# An antibody against the strand and helix surface of RelE

This site on the addiction module toxin RelE, from Candidatus Paceibacterota, mixes nonpolar side chains with lysines, a glutamate and backbone groups. A binder has to cover the greasy surface without leaving polar groups cut off from both water and bonding partners.

Target sequence: MYAVKFTRSAKKSFSKIATREQKRIALAIEKLAQDPTIGKSLKGVLKNLWSLRIGAYRVIYQIVKKELVIMVFAVGHRREIYR

Starting antibody Fv: VH: QVQLVQSGAEVKKPGASVKVSCKASGYTFTSYFMSWVRQAPGQGLEWMGVIYPSGSTEYAQKLQGRVTMTTDTSTSTAYMELRSLRSDDTAVYYCARSGLQRLDVWGQGTTVTVSS VL: DIQMTQSPSSLSASVGDRVTITCRASEDVIFFLSWYQQKPGKAPKLLIYAFATLATGVPSRFSGSGSGTDFTLTISSLQPEDFATYYCQQLLKRATFGQGTKLEIK

In silico complex, binder last:
Amino acid sequence: MYAVKFTRSAKKSFSKIATREQKRIALAIEKLAQDPTIGKSLKGVLKNLWSLRIGAYRVIYQIVKKELVIMVFAVGHRREIYR
Amino acid sequence: QVQLVQSGAEVKKPGASVKVSCKASGYTFTSYFMSWVRQAPGQGLEWMGVIYPSGSTEYAQKLQGRVTMTTDTSTSTAYMELRSLRSDDTAVYYCARSGLQRLDVWGQGTTVTVSS
Amino acid sequence: DIQMTQSPSSLSASVGDRVTITCRASEDVIFFLSWYQQKPGKAPKLLIYAFATLATGVPSRFSGSGSGTDFTLTISSLQPEDFATYYCQQLLKRATFGQGTKLEIK
């Protein structure tokens, strides 16, 4: 199982999300820690990053396999997260 | 049936060390972290630290330098060693299976008494 | 380290009462908040994790709510077996426990 860490920006973004969606995202991150490859590998300028879908929301993360760490860079609505 | 079974009670003198073992069964040992928590008589729970499957550790700041947590994956056993014991280290010591967001399975506790 | 402050430190209540225990973190802990029940002479038992998710086998009268820094454990209808001490814990970094809330049943 991977440890999960959040950037300061990701923490701030998470705090603005409605409680119902926070609960769904929290449970999805539990599953991500057990298998970080359940997300989608990103391309282009976002290569080496991954995206996990939770309804209309996305978690953008990096897999640091050597350390067994997932670094969460962004959490937000799909229309806003890739800007 | 997930189970954590700890080693027996210990009586120590100040300045000594104690090493408590925690044998895990009923799950894939490397799929979880292991946390250690202690509780002095009449007091609340105090988090001591965690060991990750990678072998890296995080310790409570007040215990940094005095505590070492290790695992033996071949026997599914976690160890916590506390050095330079003082009377205020008298407590019940627990191991707990640690997920990302919870300590869901606890050992029975190991009483360590440090008396002068 | 992140300080976790519980309120109240103790309370007495009757069977059937609604009980609320609060936990305040000194900084934002996101969703990394769990609640435990401990009875005398026993190891703690997980009640709630991810601030609001009920652990397997825990009665539905227990619930968690809150966000960020302020969290609440609620027992909707107190039962005799709920006499215990309750702890919150943050698991974001160098996990720390609240000081505990002792619940006595009148």

Every structure and outcome here is computed, and none is measured. HC and LC mark the antibody's heavy and light chains, and numbering runs sequentially along each chain. The parent sequence is the best design so far.

## The LC loops at the target's N-terminal strand

Is LC L92Y a good or bad idea for binding? A good one, as predicted affinity rises. In CDR-L3, the leucine rests against target K11. Tyrosine keeps that contact, reaches target K5 and hydrogen-bonds to the backbone of target F6. These additions seem to outweigh the loss of HC F33 packing with target Y2 and A3, and of the LC D28 backbone bond to target K11. The replacement is carried forward.

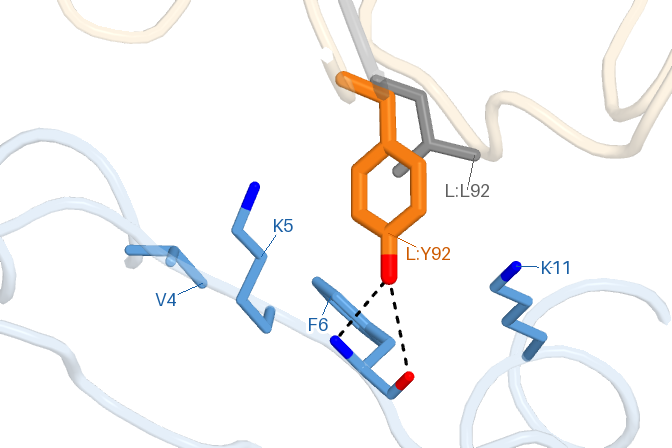
LC L92Y is shown with the old side chain gray, the new one orange and target V4, K5, F6 and K11 blue. These views use one predicted model apiece and draw its polar contacts as dashes; only those that persist from model to model count as bonds in the text.

Should LC I30N with LC F32I bind worse than the parent sequence? Yes, it is predicted to bind far worse. In CDR-L1, LC I30 lies against target F6, K11 and F14, while LC F32 also meets F6. The design yields no reliable bound structure. A polar amide and a missing ring plausibly spoil this nonpolar cluster, but their effects cannot be separated.

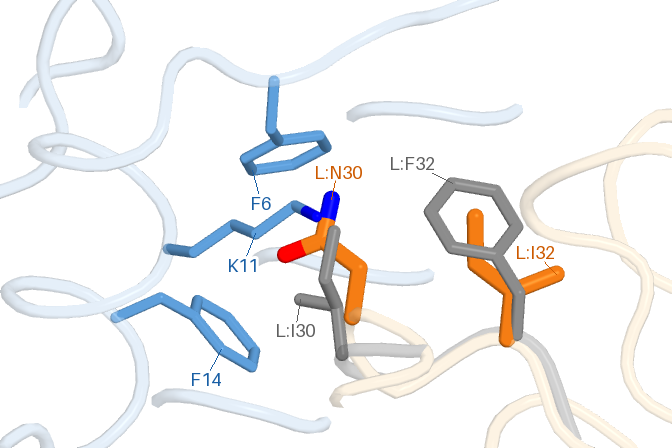
LC I30N and F32I are laid onto the earlier design's pose beside target F6, K11 and F14.

## The helix face and the N-terminus

Is HC F33W with HC Q101W likely to make the antibody stickier? No, it is expected to be far less sticky. In CDR-H1, HC W33 keeps target M1 and adds A3. In CDR-H3, HC W101 trades a hydrogen bond to the target A26 backbone for packing on A26, I29 and E30, while HC L100 loses target I29. The bulky rings may crowd the interface, though neither is tested alone.

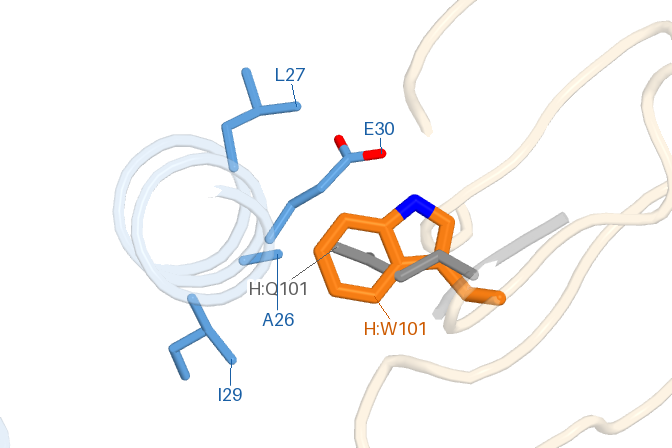
HC Q101W appears with target A26, L27, I29 and E30.

How does HC S31Q with LC A52D rate for binding? Very harmful, the prediction says. In the parent sequence, HC S31 in CDR-H1 only grazes target M1 and Q34, and LC A52 in CDR-L2 sits against target K23. Aspartate near lysine might look attractive, but the complex cannot be modelled with confidence, so the cause remains open.

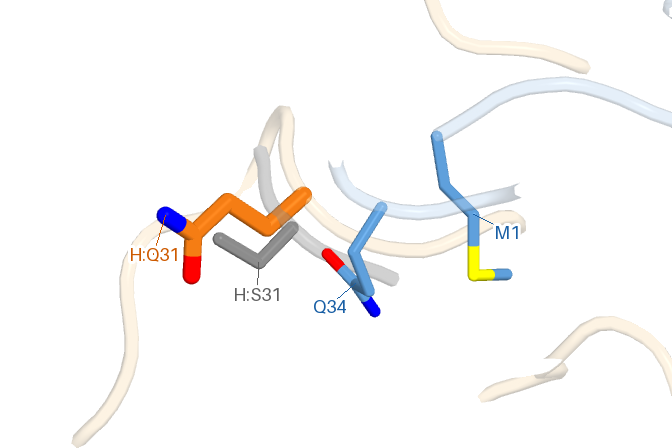
HC S31Q is drawn with target M1 and Q34.

## Around target F6 and E30

Good idea or bad idea: LC F32Y? Bad, as computed binding drops. Either ring packs against target F6, and LC D28 even regains its backbone bond to target K11. The contacts do not explain the drop, although moving a hydroxyl out of water may carry a cost.

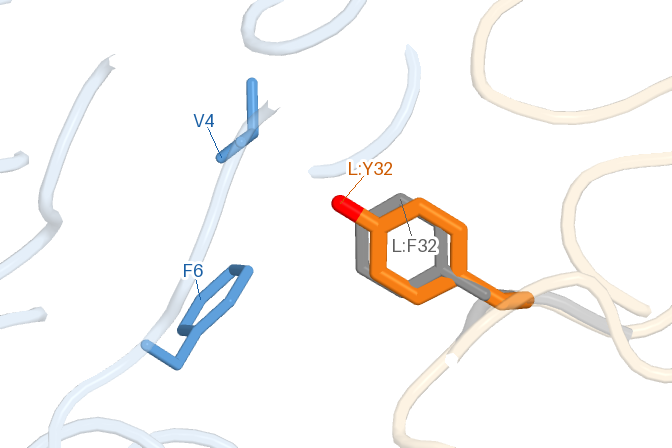
LC F32Y is shown beside target V4 and F6.

Would pairing HC R102V with LC F32Y weaken binding? Yes, the modelled loss is large. Valine cannot form the salt bridge that HC R102, in CDR-H3, makes with target E30, and the ring against target F6 again carries a hydroxyl. No dependable pose emerges. Since LC F32Y alone costs less, the valine probably adds to the damage.

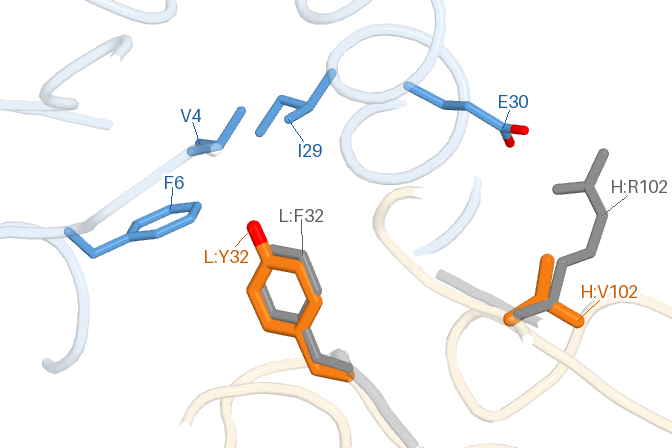
LC F32Y and HC R102V appear with target V4, F6, I29 and E30.

Is HC R102G with LC Y92F likely to tighten the grip? No, the predicted grip is much weaker. Glycine removes the side chain that pairs with target E30 and may loosen the loop. Phenylalanine removes the hydroxyl from a residue that bonds to the target F6 backbone. The antibody's placement is uncertain, and neither replacement can be singled out.

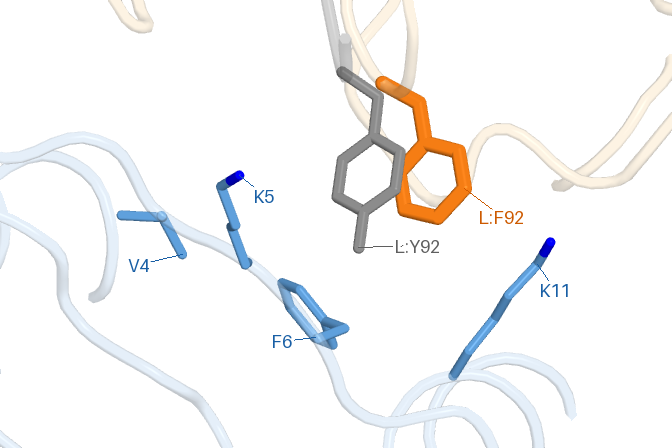
LC Y92F is drawn among target V4, K5, F6 and K11.

## The HC loops near target L68 and E30

How should HC S54R with HC S98Q be rated? Beneficial, by prediction. HC position 54, in CDR-H2, packs against target L68 before and after, and HC position 98, in CDR-H3, still only brushes target M1. Nearby, HC L100 gains contact with target A33, which may reflect a better-seated loop. Both replacements enter the parent sequence.

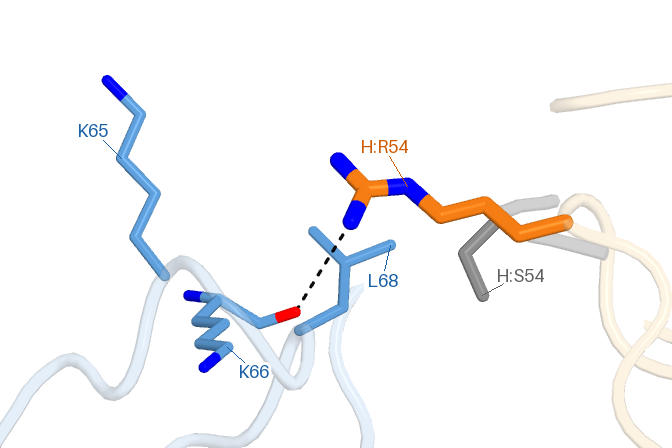
HC S54R is shown with target K65, K66 and L68.

Is HC R54S with HC R102Y a good or bad idea? A bad one, as predicted binding falls. Serine gives up the arginine's contact with target L68 and finds no steady partner. Tyrosine exchanges the salt bridge to target E30 for a hydrogen bond and packing. This design alone cannot show which change matters.

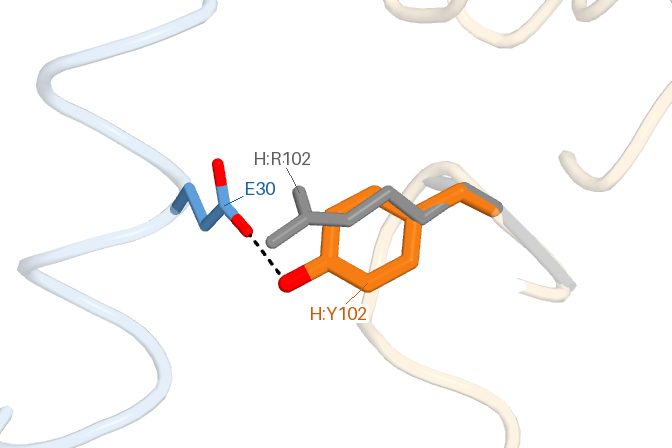
HC R102Y is drawn beside target E30.

Should HC R102Y by itself bind worse than the parent sequence? No, it is expected to bind about the same. Tyrosine again bonds to and packs against target E30, and framework residue LC Y49 picks up target L27, apparently making up for the salt bridge. This points to HC R54S as the cost in the previous design, perhaps because arginine's long chain covers target L68 better. The parent sequence stays as it is.

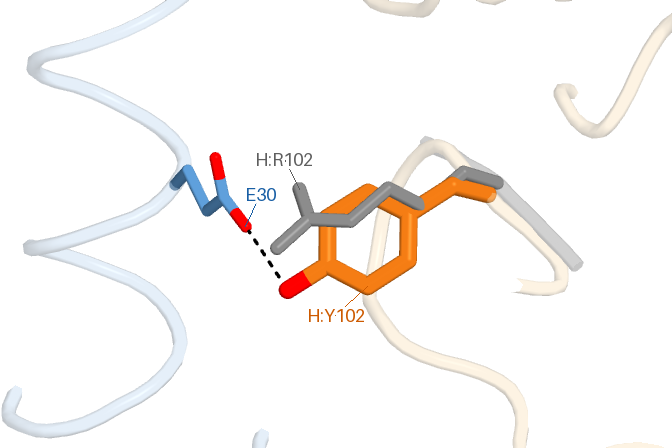
HC R102Y appears with target E30.

## CDR-L1 between strand and helices

Is LC F31V likely to make the antibody stickier? No, computed binding is about unchanged, and the replacement is not kept. Phenylalanine spans target F6, F14, A26 and I29, whereas valine meets only target Q22. LC I30, F51 and A52 also lose target F6, Q22 and K23, respectively. Gains elsewhere may compensate: LC E27 forms a salt bridge with target K11, LC D28 hydrogen-bonds to target S15, and HC F33 reaches target A3.

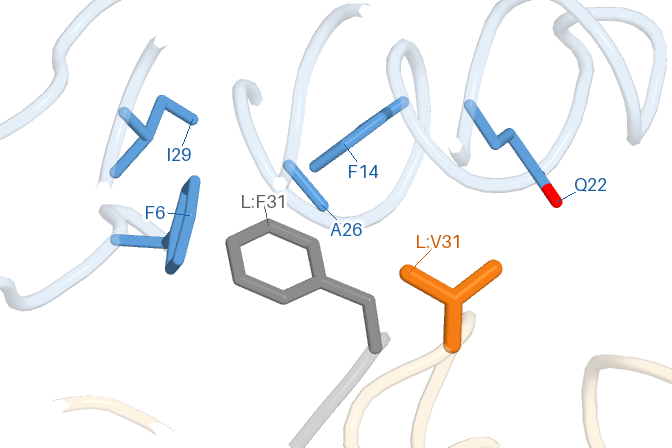
LC F31V is shown with target F6, F14, Q22, A26 and I29.

How does LC F31L rate? Very harmful to predicted binding. Leucine keeps target F14 and A26 but loses F6 and I29, and LC Y92 loses its bond to the target F6 backbone. Size alone cannot be the reason, since the smaller valine is tolerated. Leucine may simply give up packing without bringing valine's compensating contacts.

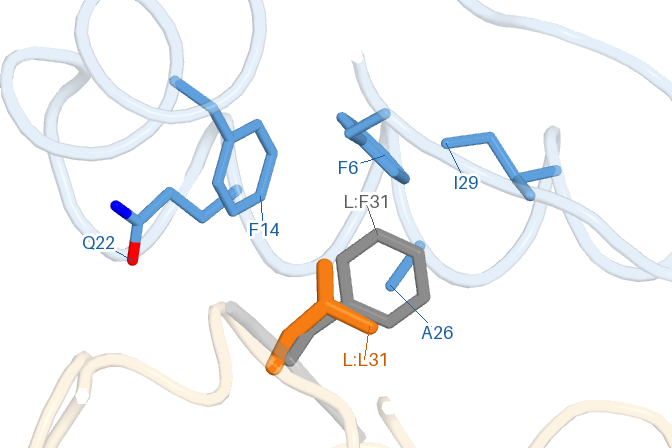
LC F31L is drawn with target F6, F14, Q22, A26 and I29.

## CDR-H3 and the LC rim

Is HC Q101N a good or bad idea? A good one, as modelled affinity rises. The shorter amide gives up glutamine's hydrogen bond to the target A26 backbone and only skims target E30. These contacts do not account for the gain, though a compact side chain may fit more easily here. The replacement is carried forward.

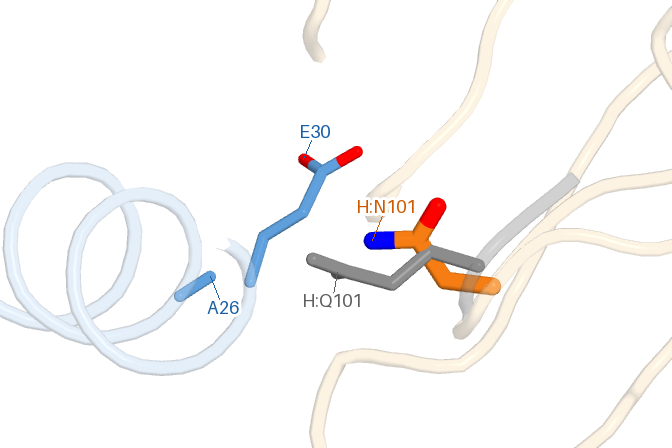
HC Q101N appears beside target A26 and E30.

Should HC R102K with LC A52D bind worse than the parent sequence? Yes, far worse by prediction. Lysine keeps the positive charge but loses the salt bridge to target E30. Aspartate lies against target K23, as alanine does, without forming an ion pair, and LC F51 loses target Q22. Both designs containing LC A52D fare badly, but it is never isolated.

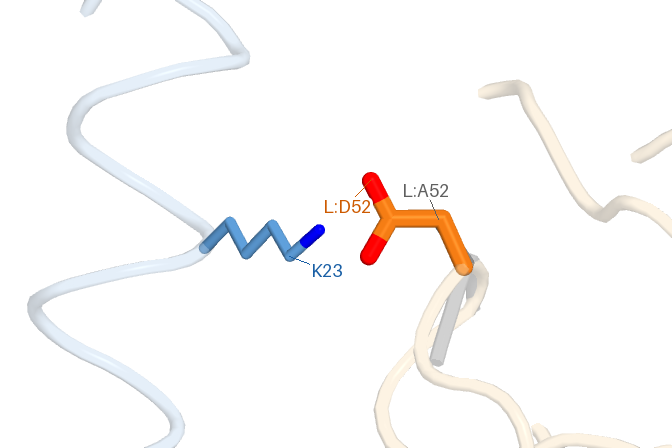
LC A52D is shown next to target K23.

Is HC R102Y with LC K93E likely to make the antibody stickier? Yes, it is predicted to be stickier, and both replacements stay. The salt bridge to target E30 gives way to a glancing tyrosine contact, but HC N101 now hydrogen-bonds to that glutamate and LC Y49 packs against it. LC F32 gains target V4, while LC D28 loses packing with target K11.

Neither side chain at LC position 93, in CDR-L3, steadily contacts the target, though a negative charge may suit this lysine-rich surface from a distance. HC R102Y alone is neutral in an earlier parent sequence, but that one lacks HC N101, so the credit remains with the pair.

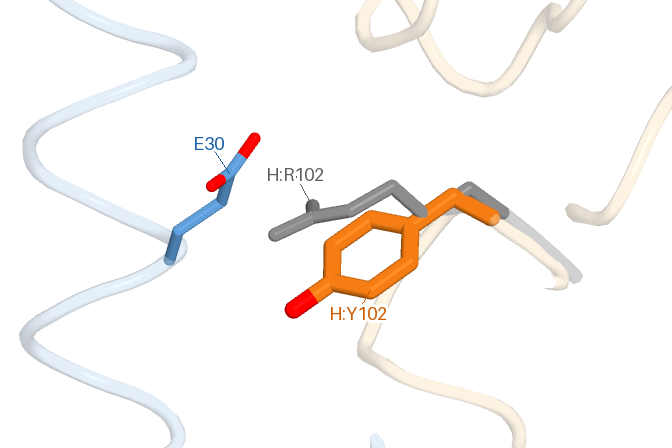
HC R102Y is shown alongside target E30.

## The whole interface

The best design carries HC S54R, S98Q, Q101N and R102Y with LC L92Y and K93E. It is predicted to bind far better than the starting antibody, through a confidently modelled interface.

Final sequence: VH: QVQLVQSGAEVKKPGASVKVSCKASGYTFTSYFMSWVRQAPGQGLEWMGVIYPRGSTEYAQKLQGRVTMTTDTSTSTAYMELRSLRSDDTAVYYCARQGLNYLDVWGQGTTVTVSS VL: DIQMTQSPSSLSASVGDRVTITCRASEDVIFFLSWYQQKPGKAPKLLIYAFATLATGVPSRFSGSGSGTDFTLTISSLQPEDFATYYCQQLYERATFGQGTKLEIK

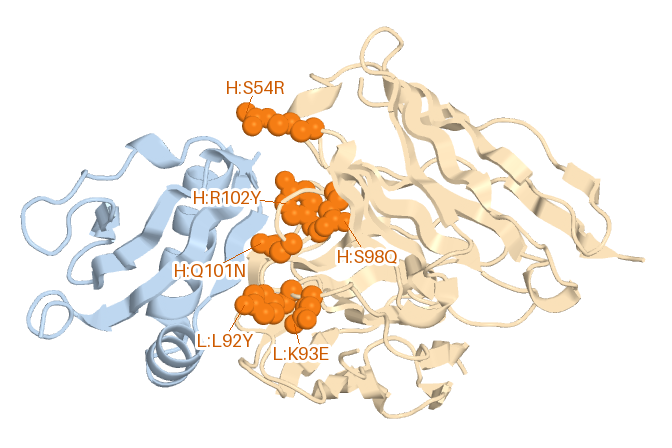
The final complex shows the target in pale blue, the antibody in pale orange and the side chains that differ from the start as orange spheres.

The predictions favor nonpolar cover around target F6 and F14, supplied by LC I30, F31 and F32, with LC Y92 bonding to the neighboring strand's backbone. HC L100 covers target V4, I29, E30 and A33, and LC F51 covers target T19, Q22 and K23, although neither is varied. Arginine is favored over serine at HC position 54, beside target L68. Near target E30, the preference is for compact, polar HC N101, with arginine or tyrosine at HC position 102. The best design pairs that tyrosine with LC E93.

The predictions argue against tyrosine at LC position 32 and leucine at LC position 31, where valine is nevertheless tolerated. On the weaker evidence of paired replacements, they also disfavor LC I30N with F32I, tryptophans at HC positions 33 and 101, aspartate at LC position 52, and valine, glycine or lysine at HC position 102.